# Mutations at the interface of a nanobody and an XRE family regulator

The target was an XRE family transcriptional regulator from Bacillota.

Target sequence: MKILLKEIRRKKRLTIREVELLTGISRSAVNRIENEMVSPSMDEMEMLAEGLHMGIVDLFDSDVKYANEEND

Starting nanobody, numbered sequentially along the chain: QVQLQESGGGLVQAGGSLKLSCTASGLVSSLNAMGWFRQIARKKREFVASIVLEISYTNYLDSVKGRFIISRDDAKNTLYLQMNSLKPEDTAVYYCAAKKGKGLLRRVEAADYWGQGTQVTVSS

All structures were predicted, and the binding outcomes were computed from their interfaces rather than measured.

## CDR1 and CDR2 beside the target's L21 and L22

The first variant carried N32Y in the binder's CDR1, where the asparagine only grazed the target's L21. Put simply, the mutation was predicted to make the binder stick far less tightly than the starting design. No reliable binding arrangement emerged, possibly because there was too little room for tyrosine.

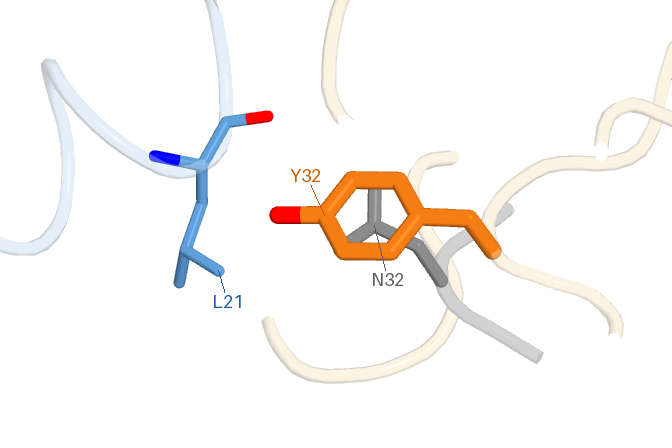
N32Y beside target L21, with the old side chain in gray, the new one in orange and the target in blue. The close-ups each come from a single predicted structure, whose polar contacts are dashed; the discussion ignores those that don't recur across predictions.

Y57K was paired with R106K. The binder's Y57, in CDR2, lay against the target's L22, while R106, in CDR3, brushed the target's E50 and H53. Our model estimated that binding was essentially unchanged, and the starting design was retained. Both lysines kept those contacts, suggesting that packing on L22 did not require an aromatic ring.

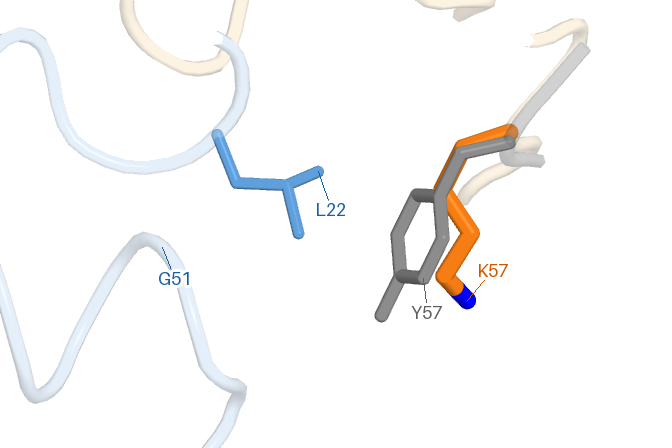
Y57K beside target L22 and G51.

I55L and Y57L altered CDR2, where I55 rested on the target's E18 and L22, and Y57 on L22. There was reason to expect weaker binding, and the pair was dropped. The complex could not be modelled with confidence. Both positions remained hydrophobic, so shape may have mattered, although neither mutation was tested alone.

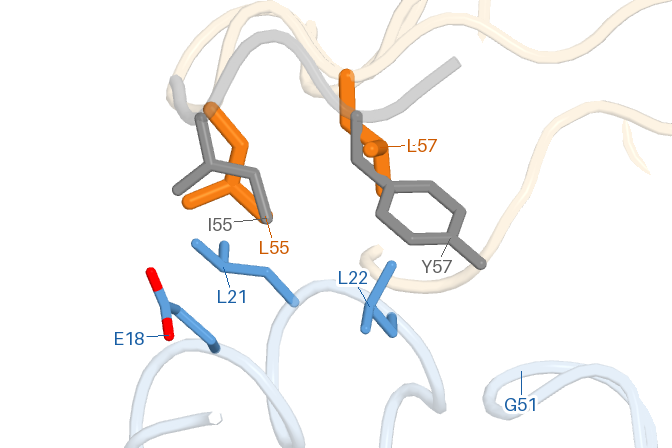
I55L and Y57L near target E18, L21, L22 and G51.

Y57D replaced the same tyrosine over the target's L22 with a short, acidic side chain. Bearing this substitution, the binder was predicted to bind more strongly, and it became the best design so far. D57 still packed against L22 and added a hydrogen bond to the target's H53. Elsewhere in the binder, N59 also hydrogen-bonded to H53, N32 bonded to the backbone of L21, and L104 packed against E50. A small hydrogen-bond acceptor probably suited H53 and let the neighbouring loops settle closer.

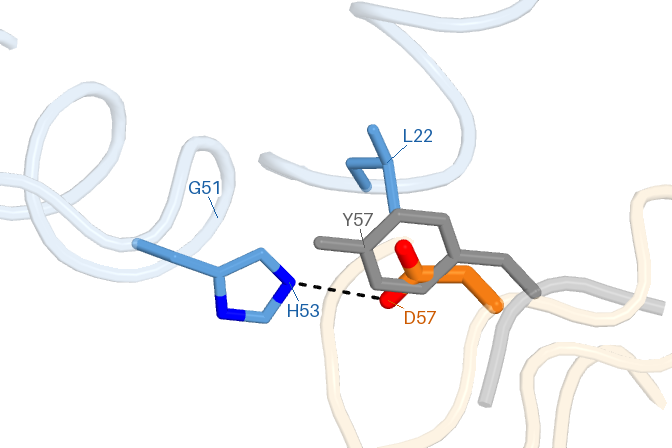
Y57D beside target L22, G51 and H53.

## CDR2 and CDR3 along the target helix

I55S and G103D were introduced together. The binder's I55 had packed on the target's E18 and L22, and G103, in CDR3, formed a backbone-to-backbone hydrogen bond with L21. With these mutations, the modelled association deteriorated sharply, and they were discarded. No dependable pose was found. Lost hydrophobic packing, or a charged side chain crowding the backbone contact, could each have been responsible.

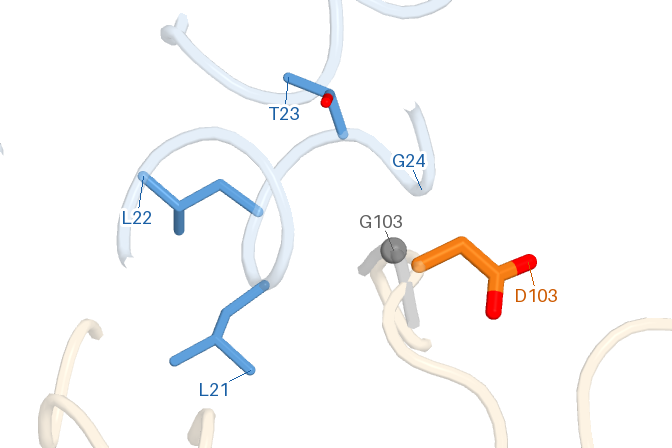
G103D, laid onto the earlier design's pose, near target L21, L22, T23 and G24.

D57H exchanged the aspartate that contacted the target's L22 and H53. This was predicted to make the binder stick less tightly, so D57 stayed. Histidine still packed on L22 but did not bond to H53, and the contacts that N32, N59 and L104 had gained with D57 disappeared. This supported the idea that aspartate organised more of the interface than its own position.

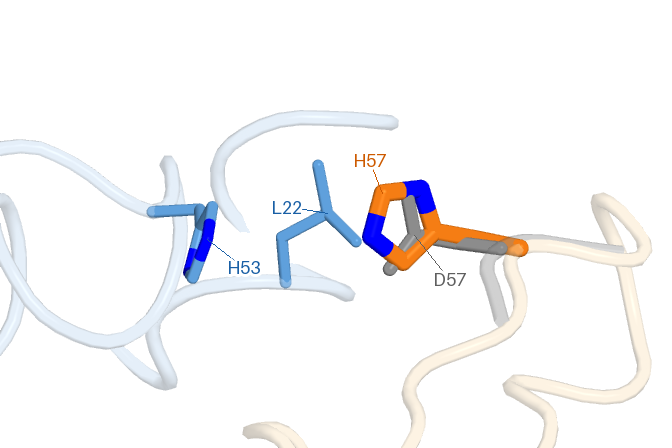
D57H beside target L22 and H53.

K102E and R106G removed positive charge from CDR3, where K102 lay against the target's E20 and L21, and R106 against E50. Our model estimated greatly diminished binding, and the pair was rejected. The binder's placement became uncertain. A glutamate near E20 might have been repelled, while glycine would have given up the packing on E50 and loosened the loop.

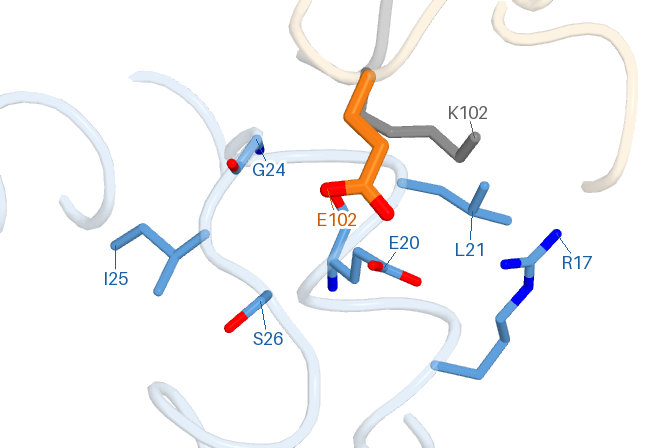
K102E, laid onto the earlier design's pose, near target R17, E20, L21 and G24.

The next variant combined E54W and G103P. The binder's E54, in CDR2, formed a salt bridge with the target's R17 and packed on L21, the residue to which G103 bonded. There was reason to expect much weaker binding, and neither mutation was kept. No convincing complex was obtained. Tryptophan cannot form the salt bridge and proline constrains the backbone, so either could have contributed.

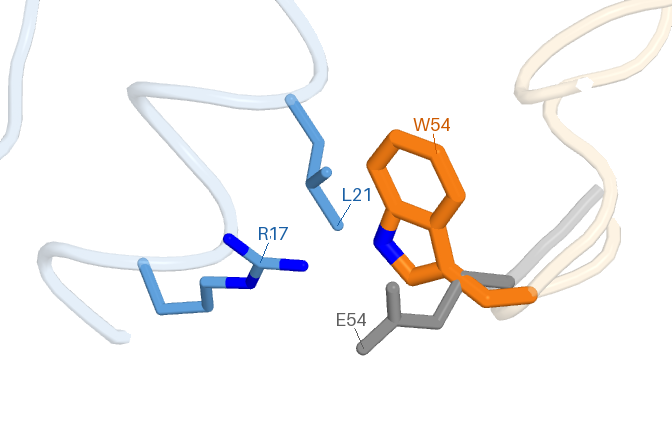
E54W, laid onto the earlier design's pose, beside target R17 and L21.

## Contacts with the target's backbone

N32L replaced the CDR1 asparagine that now hydrogen-bonded to the backbone of the target's L21. Bearing leucine, the binder was predicted to bind less strongly than the best design so far, which was retained. L32 made no persistent contact with the target. Although similar in size to asparagine, leucine has no polar side-chain group, which probably explained the loss.

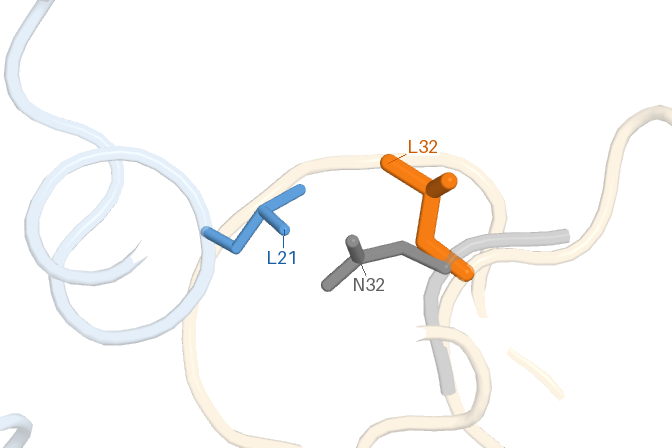
N32L beside target L21.

G103Y and L104S changed adjacent CDR3 residues whose backbones bonded to those of the target's L21 and L22, respectively. L104 also packed against L22, E50 and G51. With this pair, the computed association deteriorated severely, and the variant was set aside. It gave no trustworthy pose. Plausibly, tyrosine crowded the closely apposed backbones, serine left the leucine's space unfilled, or both.

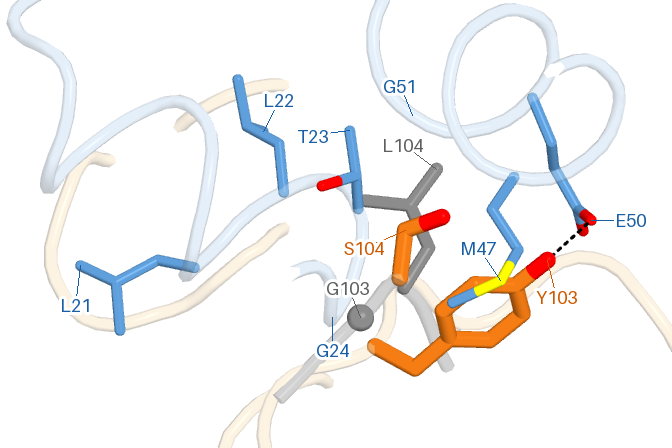
G103Y and L104S near target L21, L22, T23, E50 and G51.

G103P was then tested alone, at the glycine bonded to the target's L21. Put simply, it was predicted to make the binder stick far less tightly, and glycine was kept. Proline by itself was enough to leave the pose unresolved. It lacks a backbone amide hydrogen and cannot adopt many of glycine's conformations, and either property could have disrupted the pairing.

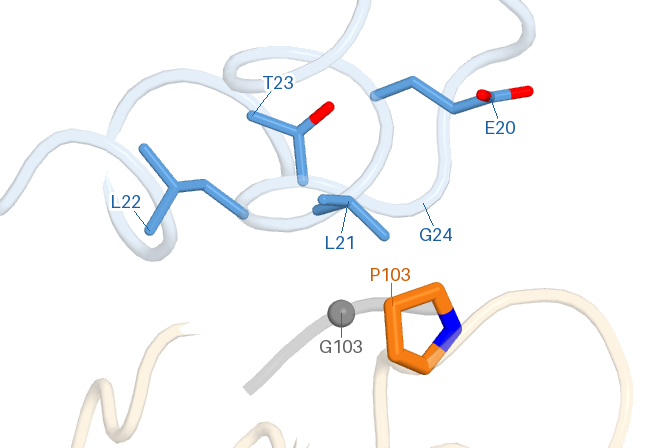
G103P near target E20, L21, L22, T23 and G24.

## The surface from target R17 to H53

D57Y restored the original tyrosine in place of the aspartate contacting the target's L22 and H53, while K102P replaced the lysine lying on E20 and L21. Our model estimated a large loss of binding, so the best design so far stood. Y57 kept only the L22 packing, P102 lay on E20 and G24 rather than L21, and the hydrogen bonds from N32 and N59 vanished. Undoing Y57D probably explained part of the decline, and proline may have added to it.

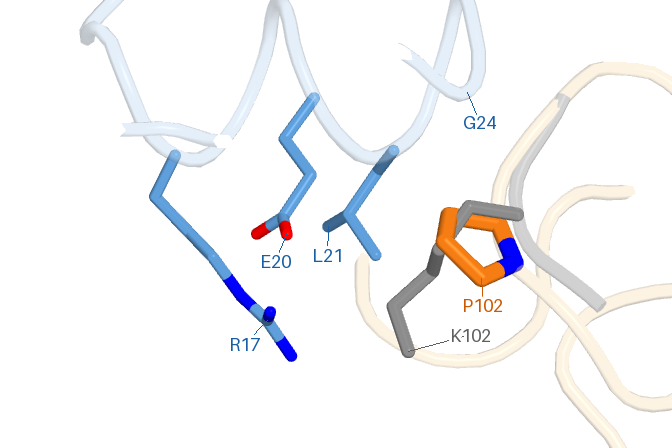
K102P near target R17, E20, L21 and G24.

V52F enlarged a CDR2 residue that had only slight contact with the target's L21 and L22. There was reason to expect far weaker binding, and valine was retained. The binder could not be placed reliably, suggesting that light contact had not meant enough free space for a phenyl ring.

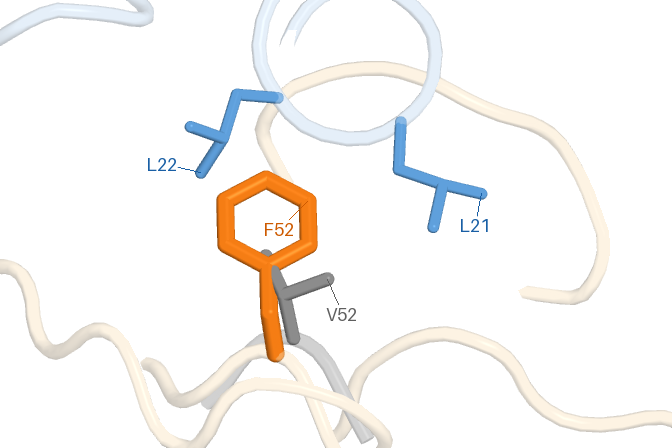
V52F beside target L21 and L22.

N32H was combined with K102Y. The binder's N32 bonded to the backbone of the target's L21, and K102 packed on E20 and L21. Bearing both substitutions, the binder was predicted to bind more strongly and became the best design so far. H32 preserved the hydrogen bond and added packing on L21, apparently fitting where the larger tyrosine had not. Y102 kept the lysine's packing and hydrogen-bonded to the target's R17, although I55 lost contact with E18. Both rings offered a polar group and a packing surface, but their contributions could not be separated.

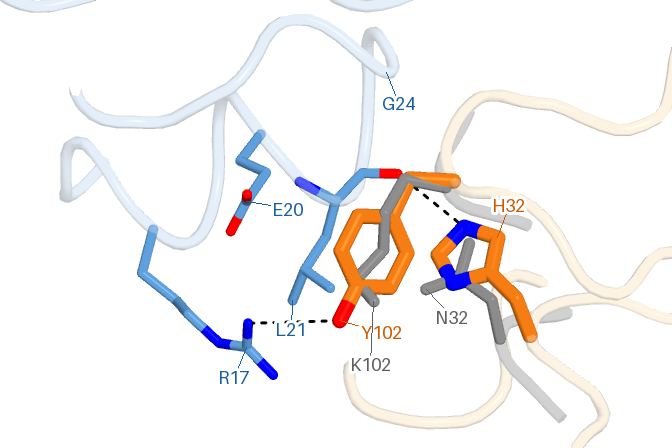
K102Y and N32H near target R17, E20, L21 and G24.

E54D and G103A were chemically modest mutations of the glutamate paired with the target's R17 and the glycine bonded to L21. With them, the predicted association deteriorated greatly, and they were not carried forward. D54 lost the salt bridge and scarcely reached L21. A103 kept the backbone bond and packed on the target's T23, while the binder's R106 gained a salt bridge with E50. The contacts pointed to aspartate's shorter reach, though strain from alanine could not be excluded.

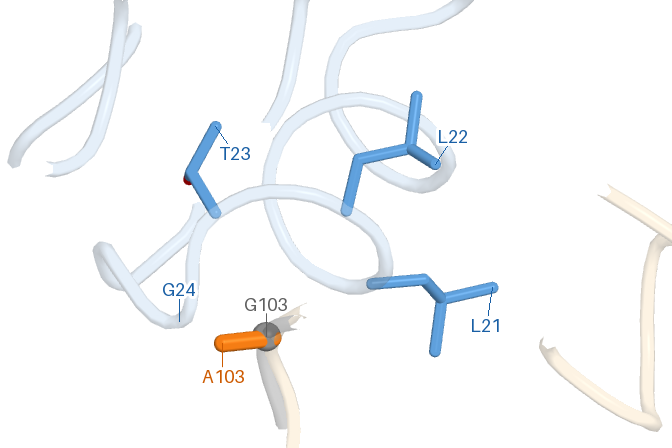
G103A near target L21, L22, T23 and G24.

## CDR3 beside the target's E50 and R17

G101A and R107H both lay in CDR3. G101 had no lasting target contact, whereas R107 formed a salt bridge with the target's E50. The pair was predicted to make the binder stick more tightly, and the variant became the best design so far. H107 hydrogen-bonded to E50 and packed against it, while A101 stayed clear of the target. Histidine may have fitted E50 more snugly, or alanine may have steadied the loop.

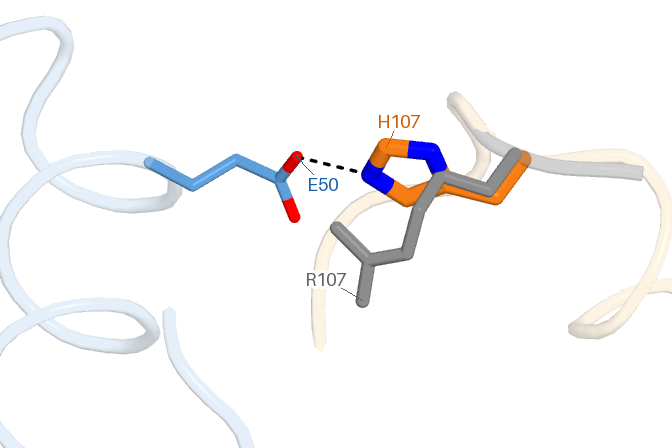
R107H beside target E50.

Y102A truncated the tyrosine that bonded to the target's R17 and packed on E20 and L21. Our model estimated diminished binding, and tyrosine was retained. A102 only skimmed E20, L21 and G24, suggesting that the position needed a side chain long enough to cover this surface.

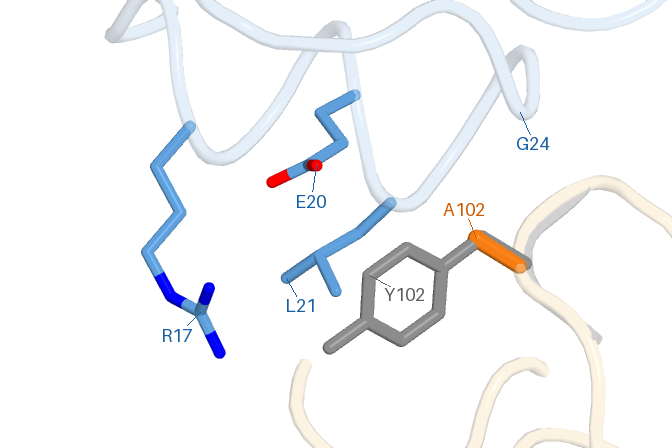
Y102A near target R17, E20, L21 and G24.

## What the target wants from a binder

The best design overall carried N32H, Y57D, G101A, K102Y and R107H. Its interface was modelled with confidence, and it was predicted to bind far better than the starting design.

Final sequence: QVQLQESGGGLVQAGGSLKLSCTASGLVSSLHAMGWFRQIARKKREFVASIVLEISDTNYLDSVKGRFIISRDDAKNTLYLQMNSLKPEDTAVYYCAAKKAYGLLRHVEAADYWGQGTQVTVSS

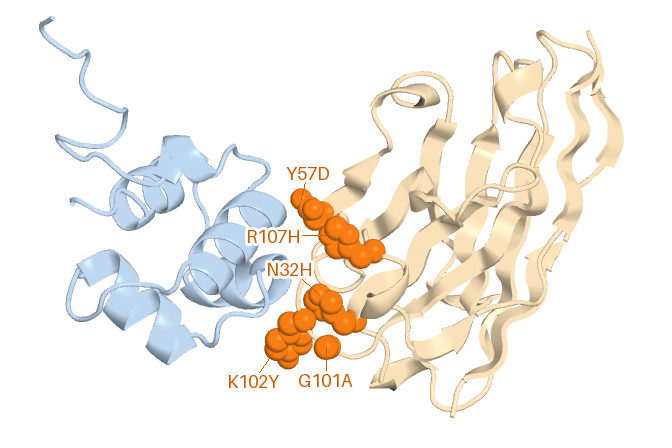
The final complex, with the target in pale blue, the binder in pale orange and the side chains that differ from the start as orange spheres.

The predictions favored a binder centred on the target's L21 and L22. The binder's G103 and L104 paired with their backbones, and I55 and L104 supplied hydrophobic packing. Position 32 was best served by a compact hydrogen-bonding residue, asparagine or histidine. On one flank, the target's R17 was met by a glutamate at binder position 54 and a tyrosine at 102, which also covered E20 and L21. On the other, the target's H53 bonded to the binder's D57 and N59, while E50 was contacted by L104, R106 and H107.

The predictions disfavored tyrosine or leucine at binder position 32, phenylalanine at 52, histidine or tyrosine in place of D57, alanine at 102 and proline at 103. Every variant that changed E54, I55, G103 or L104 was also predicted to bind less well. Apart from G103P, those mutations came in pairs, so the evidence favored preserving this core without establishing what each residue contributed.